Swap by swap: a nanobody against a thiol-disulfide isomerase from the FCB group

Target, a thiol-disulfide isomerase from the FCB group (possibly one domain of it), numbered along the chain shown: MVLFFSVSLLGCKSTSDNLSWKENLDEALKTAQLENKTVLVNFTGSDWCIWCKRLNEEVFSKPEFAEYAEKNLVLVKIDFPREKEQTQETKFYNQQLAAQYKIEGYPTIVLLRKDGSQLGVTGYQEGGATSYVQHLQSFK
Binder, a nanobody, starting sequence, also numbered straight along the chain rather than by an antibody scheme: QVQLVESGGGLVQAGGSLRLSCAASGSLSRYNSMGWYRQAPGKQRELVAAIFNNGEIGYADSVKGRFTLSRDNAKNTVYLQMNSLKPEDTAVYYCNVLDNRFYWGQGTQVTVSS

Predicted starting complex, target first:
Amino acid sequence: MVLFFSVSLLGCKSTSDNLSWKENLDEALKTAQLENKTVLVNFTGSDWCIWCKRLNEEVFSKPEFAEYAEKNLVLVKIDFPREKEQTQETKFYNQQLAAQYKIEGYPTIVLLRKDGSQLGVTGYQEGGATSYVQHLQSFK
Amino acid sequence: QVQLVESGGGLVQAGGSLRLSCAASGSLSRYNSMGWYRQAPGKQRELVAAIFNNGEIGYADSVKGRFTLSRDNAKNTVYLQMNSLKPEDTAVYYCNVLDNRFYWGQGTQVTVSS
Repeated sequence: MVLFFSVSLLGCKSTSDNLSWKENLDEALKTAQLENKTVLVNFTGSDWCIWCKRLNEEVFSKPEFAEYAEKNLVLVKIDFPREKEQTQETKFYNQQLAAQYKIEGYPTIVLLRKDGSQLGVTGYQEGGATSYVQHLQSFK
Repeated sequence: QVQLVESGGGLVQAGGSLRLSCAASGSLSRYNSMGWYRQAPGKQRELVAAIFNNGEIGYADSVKGRFTLSRDNAKNTVYLQMNSLKPEDTAVYYCNVLDNRFYWGQGTQVTVSS
């Protein structure tokens, strides 16, 4: 009797799986200038912060966000993990940015214009990805 | 929840030394990091030195070789030994702890005269 192997669906990964989250703000600002986009900086605690995990699950992982982000945003993830490894240079860099933007808690989302000026600051919002995209658009 | 008490600031001549202390209300080994920031008039607050949860210590390029961060776990205190001080080091120095959020001390003034 031949073992039955499940054929995995050749399902497309959601567009959210293909989003590029940069770790360097200067690179992100250069890209934003070239592509005429807004920079979204996500200050997060990826392996401990409950509200950060909810924001990722309810918004950043969703196709509605991915579609908006691909056209309009350059994404930057500034992570403060408790268990995941990071180089000392990354830890220092991330903490320097948090001080620069006066981050008090997690998650904190900072929207920057392509010239680096601050457009707005926000965090977790209920309502899902479509509502969150509308929320981000309100900072014009 | 985290209480931070800074001390050791003051006025010193260029080339001199100062030692800053920051006592925290919780165990130092719990925090993602603990360290010192500074802010000069008209400038943004910058990270000077931090000890991270894995024990590694980072320094700003402007202070490497002159400043040394150390800790005393029994007293839940970090120290910033500042040697070869320059007028450019003049700022308010803030103790900081990163835990579930950032916690800040009230700041201590360091003034380096030329």

The structures here are predicted, and the calls on which variant binds better come from how those predicted interfaces score, so nothing below has been measured.

The first variant is L98F, in the binder's CDR3. In the starting design, L98 packs against the target's F80 and Y106. The variant comes out ahead in the prediction, so F98 is carried forward. The new ring keeps F80 and trades Y106 for Q95, while the neighboring F102 now also reaches Q95 and A99, and the backbone of N100 hydrogen-bonds to Y106. Two CDR hydrogen bonds, from N32 and N53 to the target's backbone, disappear. A likely reason for the net gain is that a larger aromatic side chain offers more surface to this part of the target.

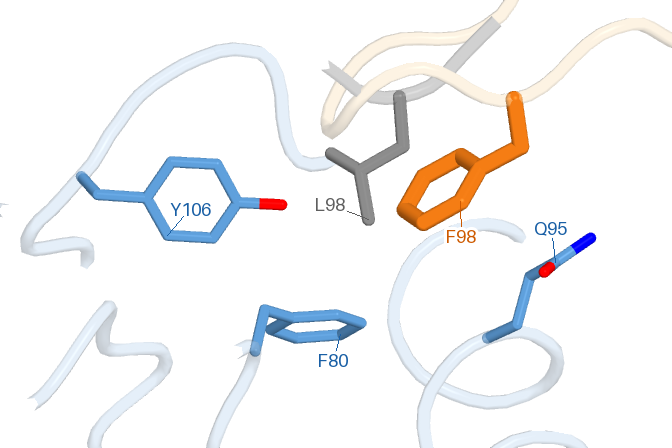
Close-up of L98F, with the old side chain in gray, the new one in orange and the target's F80, Q95 and Y106 in blue. Each close-up shows one of several predicted models, with close polar atoms joined by dashes; the text goes by what most predictions agree on, which may be fewer bonds.

Next is G58I, in CDR2. G58 has no side chain and only grazes the target's Q88 and F92. Predicted affinity is far lower with isoleucine, and G58 stays. The model no longer settles on a dependable placement for the complex, so there are no new contacts to read. The probable problem is size: a bulky branched side chain now has to fit where there was almost nothing.

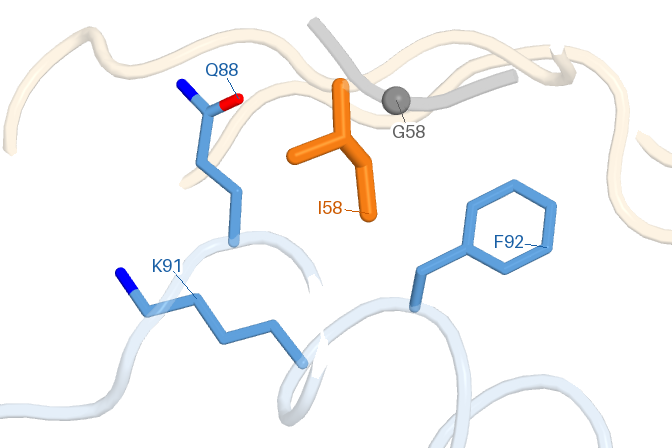
Close-up of G58I beside the target's Q88, K91 and F92.

F52I is also in CDR2. F52 lies across the target's Q88, K91 and F92, touching all three. The swap is strongly disfavored by the calculation, and the best design so far keeps F52. Again the predicted complex has no trustworthy arrangement. Isoleucine is just as greasy in character but lacks the flat ring, which suggests that hydrophobicity alone doesn't meet the need here.

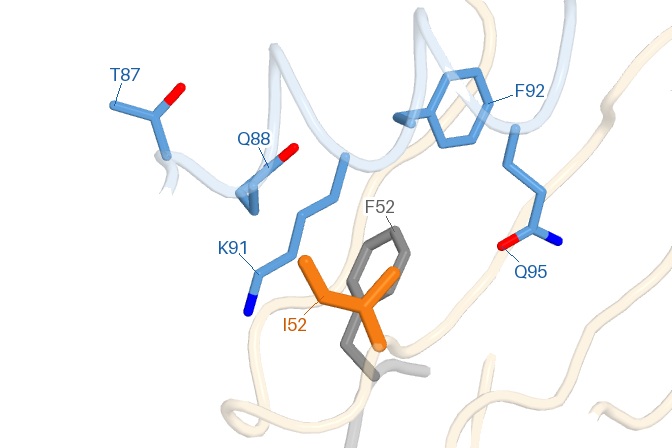
Close-up of F52I, laid onto the earlier design's pose, with the target's T87, Q88, K91, F92 and Q95.

The next variant, F102L, returns to CDR3. In the best design so far, F102 packs against the target's Q95, A98 and A99. With leucine, predicted affinity decreases sharply, and F102 remains. L102 holds on to A98 only. Elsewhere, F98 shifts from Q95 to Y106, Y37 gains a hydrogen bond to the backbone of Q95, and both F52 and E56 let go of Q88. The smaller, non-aromatic side chain probably covers too little of this helix surface, and the losses at Q88 show that the effect isn't confined to one spot.

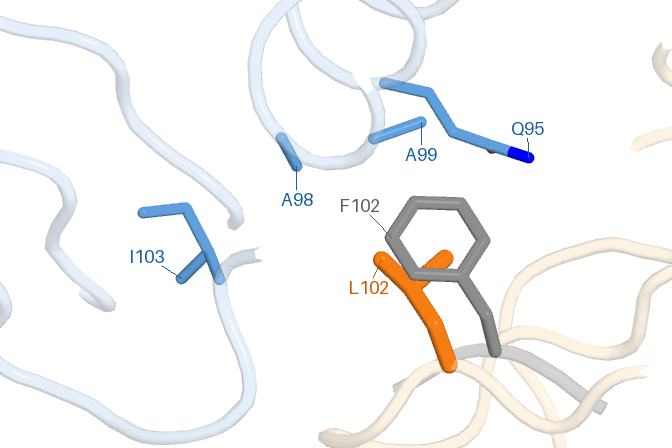
Close-up of F102L with the target's Q95, A98, A99 and I103.

E56N tests a CDR2 residue whose side chain rests against the target's Q88. The variant comes out behind in the prediction, so E56 is kept. N56 now makes only glancing contact with Q88. Asparagine is shorter than glutamate and also has no charge; the lost contact fits the shorter reach, though this one swap can't separate length from charge.

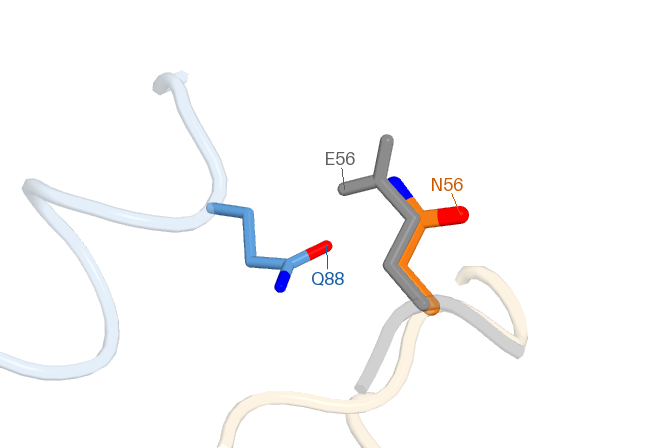
Close-up of E56N next to the target's Q88.

S33D is in CDR1, where S33 hydrogen-bonds to the target's Q95. This variant is favored by the calculation, and D33 joins the best design so far. The bond to Q95 is still there with aspartate. What is new lies nearby: R30 forms a salt bridge with the target's E83, and Y31 packs against R82 and hydrogen-bonds to E83. D33's own contact is therefore much as before, and the improvement more plausibly comes through its CDR1 neighbors, though the contacts don't show how the swap brings them in.

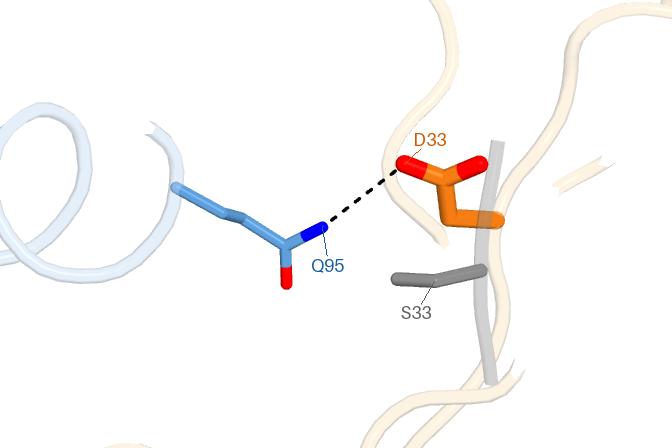
Close-up of S33D with the target's Q95.

F52Q goes back to the CDR2 phenylalanine that covers the target's Q88, K91 and F92. Predicted affinity is far lower, and F52 stays. As with isoleucine, the model finds no placement it can stand behind. Glutamine is polar and has no ring, so it likely makes a poor partner for the aromatic F92.

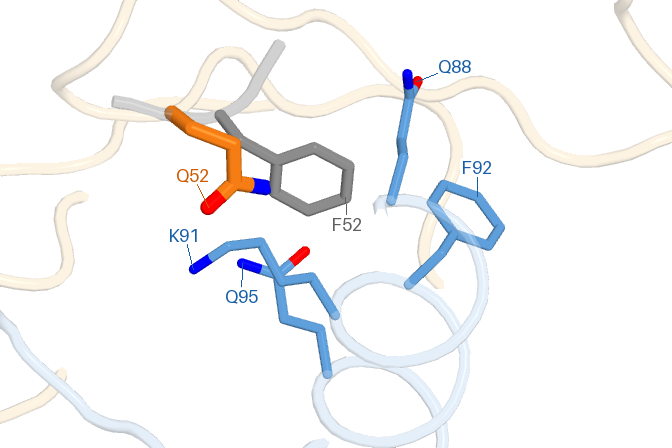
Close-up of F52Q with the target's Q88, K91, F92 and Q95.

D33Q revisits CDR1, replacing the aspartate that hydrogen-bonds to the target's Q95. The variant falls well behind in the prediction, and D33 is retained. Q33 merely brushes Q95, and the bonds that R30 and Y31 made to E83 are gone, as is E56's packing on Q88. In partial exchange, A60 touches F92 and F98 touches Y106. Glutamine can hydrogen-bond too, so being polar is evidently not enough; its extra length and missing charge are both possible culprits.

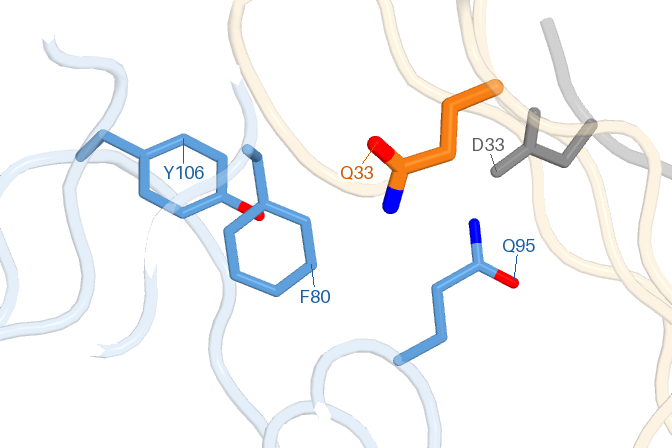
Close-up of D33Q with the target's F80, Q95 and Y106.

D33K, at the same CDR1 position, replaces that acid and its hydrogen bond to Q95 with a long, basic side chain. The calculation disfavors it heavily, and D33 is kept once more. There is no reliable pose from which to read contacts. Reversing the charge while adding length is a drastic change, and either part could be to blame.

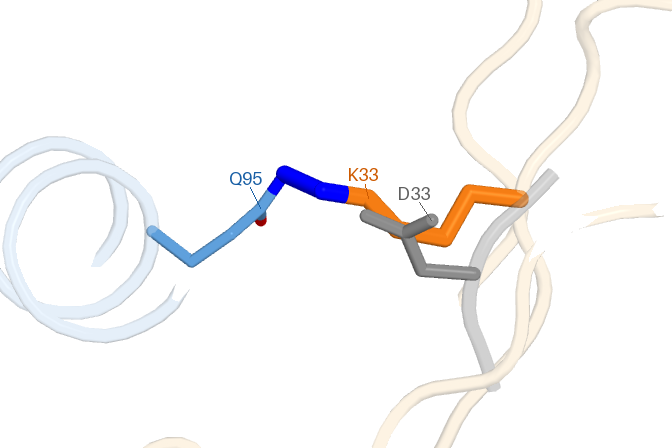
Close-up of D33K with the target's Q95.

N100P moves to the tip region of CDR3. N100 packs against the target's W48, and its backbone hydrogen-bonds to Y106. With proline, predicted affinity increases, and P100 is carried forward. The backbone bond to Y106 survives, and the side chain now touches W48, F80 and Y106 together. The salt bridge between R30 and E83 is lost, yet the design still ranks higher. A compact, nonpolar side chain probably suits this cluster of aromatic residues better than polar asparagine does.

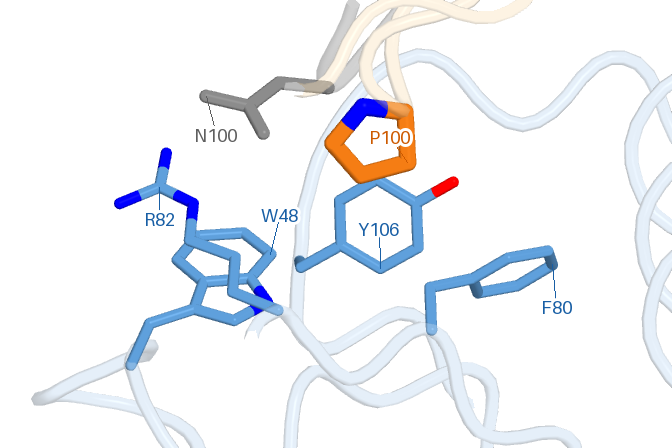
Close-up of N100P with the target's W48, F80, R82 and Y106.

Y59W concerns a CDR2 residue at the edge of the interface, where Y59 only skims the target's Q88 and F92. The prediction is essentially unchanged, and the best design so far keeps Y59. W59 skims F92 and nothing else. One aromatic replaces another where contact is slight, so a small effect is unsurprising.

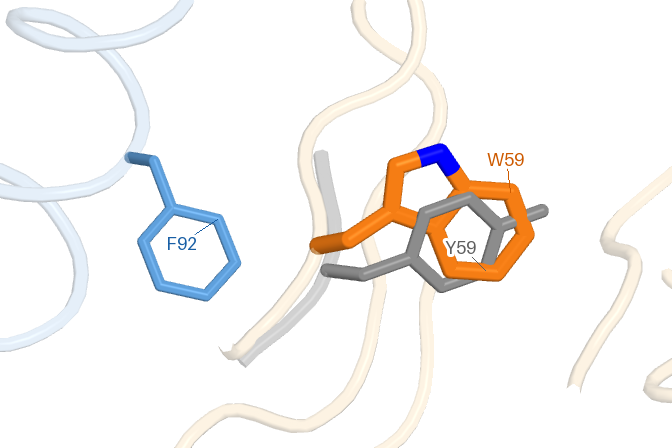
Close-up of Y59W with the target's F92.

F52L puts a third replacement at the CDR2 position that packs on the target's Q88, K91 and F92. Predicted affinity drops by a wide margin, and F52 holds its place. This time a pose can be read: L52 still touches K91 and F92 but has lost Q88. Around it, Y37 gives up its hydrogen bond to Q95, and L47 no longer packs on F92 or Q95, while A50 picks up F92 and W104 picks up A99. Leucine keeps the greasy character without the ring, and this part of the interface seems to rearrange around the smaller side chain.

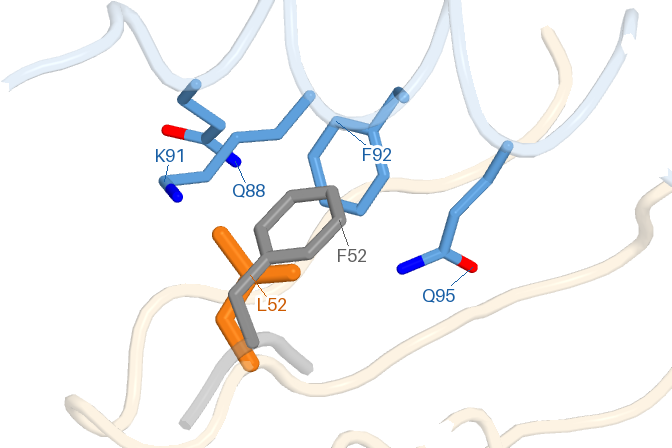
Close-up of F52L with the target's Q88, K91, F92 and Q95.

F98S returns to the CDR3 phenylalanine that packs against the target's F80 and Q95. The variant is disfavored by the calculation, and F98 stays. S98 does little more than graze Q95. Y37 also loses its hydrogen bond to Q95, F52 and E56 both come away from Q88, and W104 gains contact with A99. Serine is small and polar, so it probably leaves the surface that the ring had covered, F80 above all, without a partner.

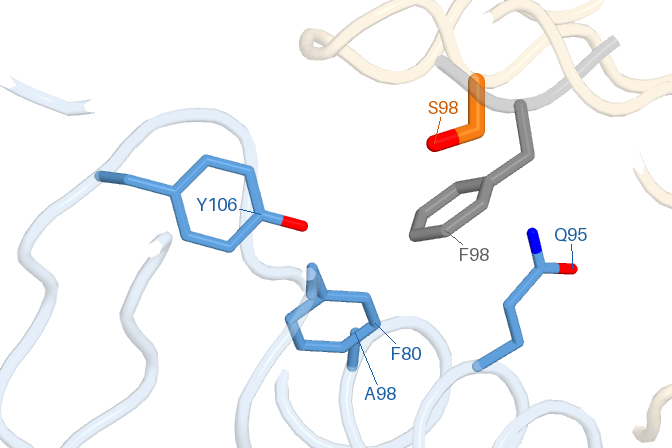
Close-up of F98S with the target's F80, Q95, A98 and Y106.

A50W is in CDR2, at a small residue that lightly touches the target's F92 and Q95. Predicted affinity is much lower, and A50 is kept. The new tryptophan does pack on Q95, and F98 and W104 gain contacts with Y106 and A99. In return, Y37 loses its hydrogen bond to Q95, L47 its packing on Q95, and E56 its packing on Q88. The large side chain seems to win its own contact at its neighbors' expense.

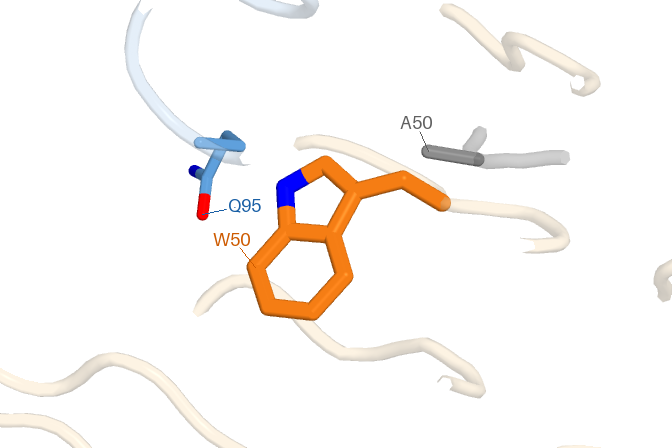
Close-up of A50W with the target's Q95.

F98I tries a branched aliphatic side chain in CDR3 in place of the phenylalanine on F80 and Q95. It comes out behind in the prediction, so F98 remains. I98 keeps Q95 but loses F80. The L47 backbone gains a hydrogen bond to Q96, whereas the Y37 bond to Q95, the L47 packing on Q95 and the E56 packing on Q88 all go. Since isoleucine is hydrophobic too, the missing ring is the likelier explanation.

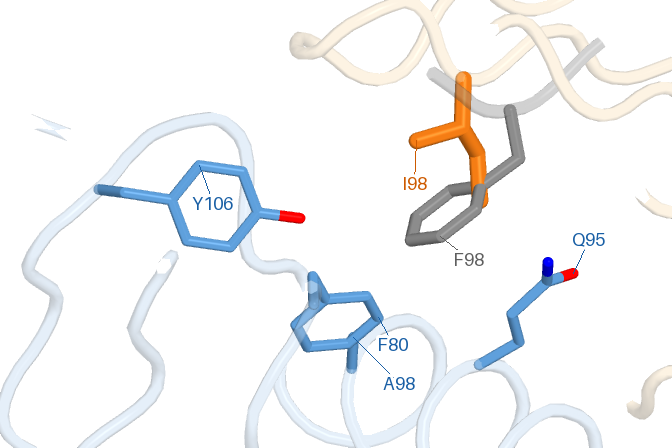
Close-up of F98I with the target's F80, Q95, A98 and Y106.

Y31T is in CDR1, where Y31 packs against the target's R82 and hydrogen-bonds to E83. Predicted affinity decreases, and Y31 is kept. T31 has no lasting contact with the target, and Y37 and L47 also lose their contacts with Q95. Threonine can still hydrogen-bond, but it is much smaller than tyrosine and probably falls short of both R82 and E83.

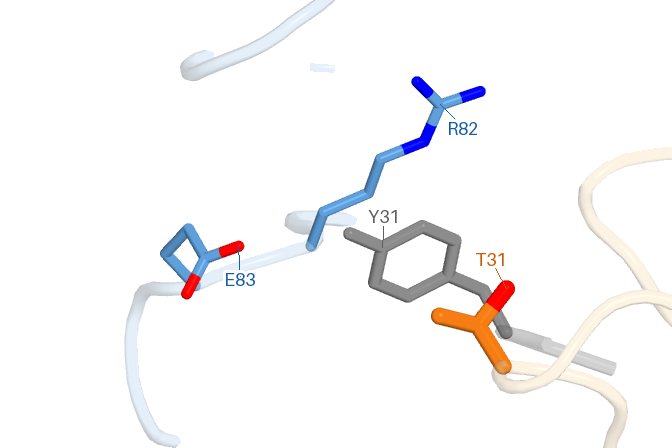
Close-up of Y31T with the target's R82 and E83.

The best design overall therefore carries L98F, S33D and N100P, and its predicted affinity is far higher than that of the starting design: QVQLVESGGGLVQAGGSLRLSCAASGSLSRYNDMGWYRQAPGKQRELVAAIFNNGEIGYADSVKGRFTLSRDNAKNTVYLQMNSLKPEDTAVYYCNVFDPRFYWGQGTQVTVSS

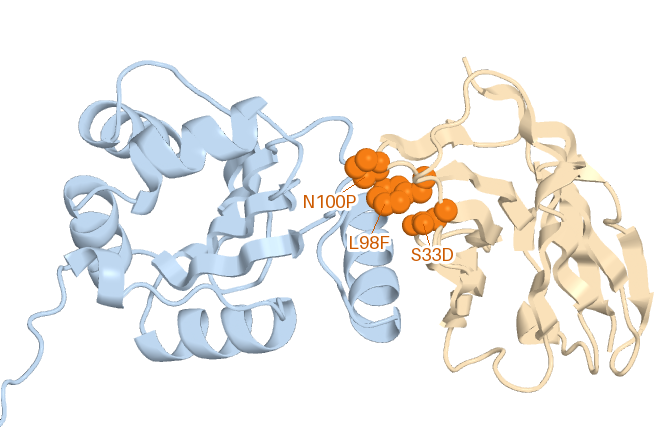
The whole final complex, with the target in pale blue, the binder in pale orange and the side chains that differ from the start as orange spheres.

What does this target want from a binder? The predictions favor aromatic side chains at three positions. F52 covers Q88, K91 and F92, and isoleucine, leucine and glutamine all fare far worse there. F102 sits on Q95, A98 and A99, where leucine, the only alternative tried, is far worse. At 98, phenylalanine ranks above leucine, isoleucine and serine, and its contact with F80 looks valuable, though not sufficient, since the original leucine had it too.

Around these, CDR1 favors aspartate at 33, ahead of serine and far ahead of glutamine or lysine, and a tyrosine at 31 that can reach R82 and E83. Proline at 100 suits the pocket of W48, F80 and Y106, and glutamate at 56 is preferred to asparagine beside Q88. Position 59 accepts tyrosine or tryptophan about equally.

The main things to avoid are bulk at 50 and 58, where alanine and glycine leave room for their neighbors, and trading a ring for a merely greasy side chain at 52, 98 or 102. It also pays to look beyond the swapped residue. Several variants that rank lower also lose Y37's hydrogen bond to Q95 or E56's contact with Q88, though whether those losses cause the drop or only accompany it can't be told from these predictions.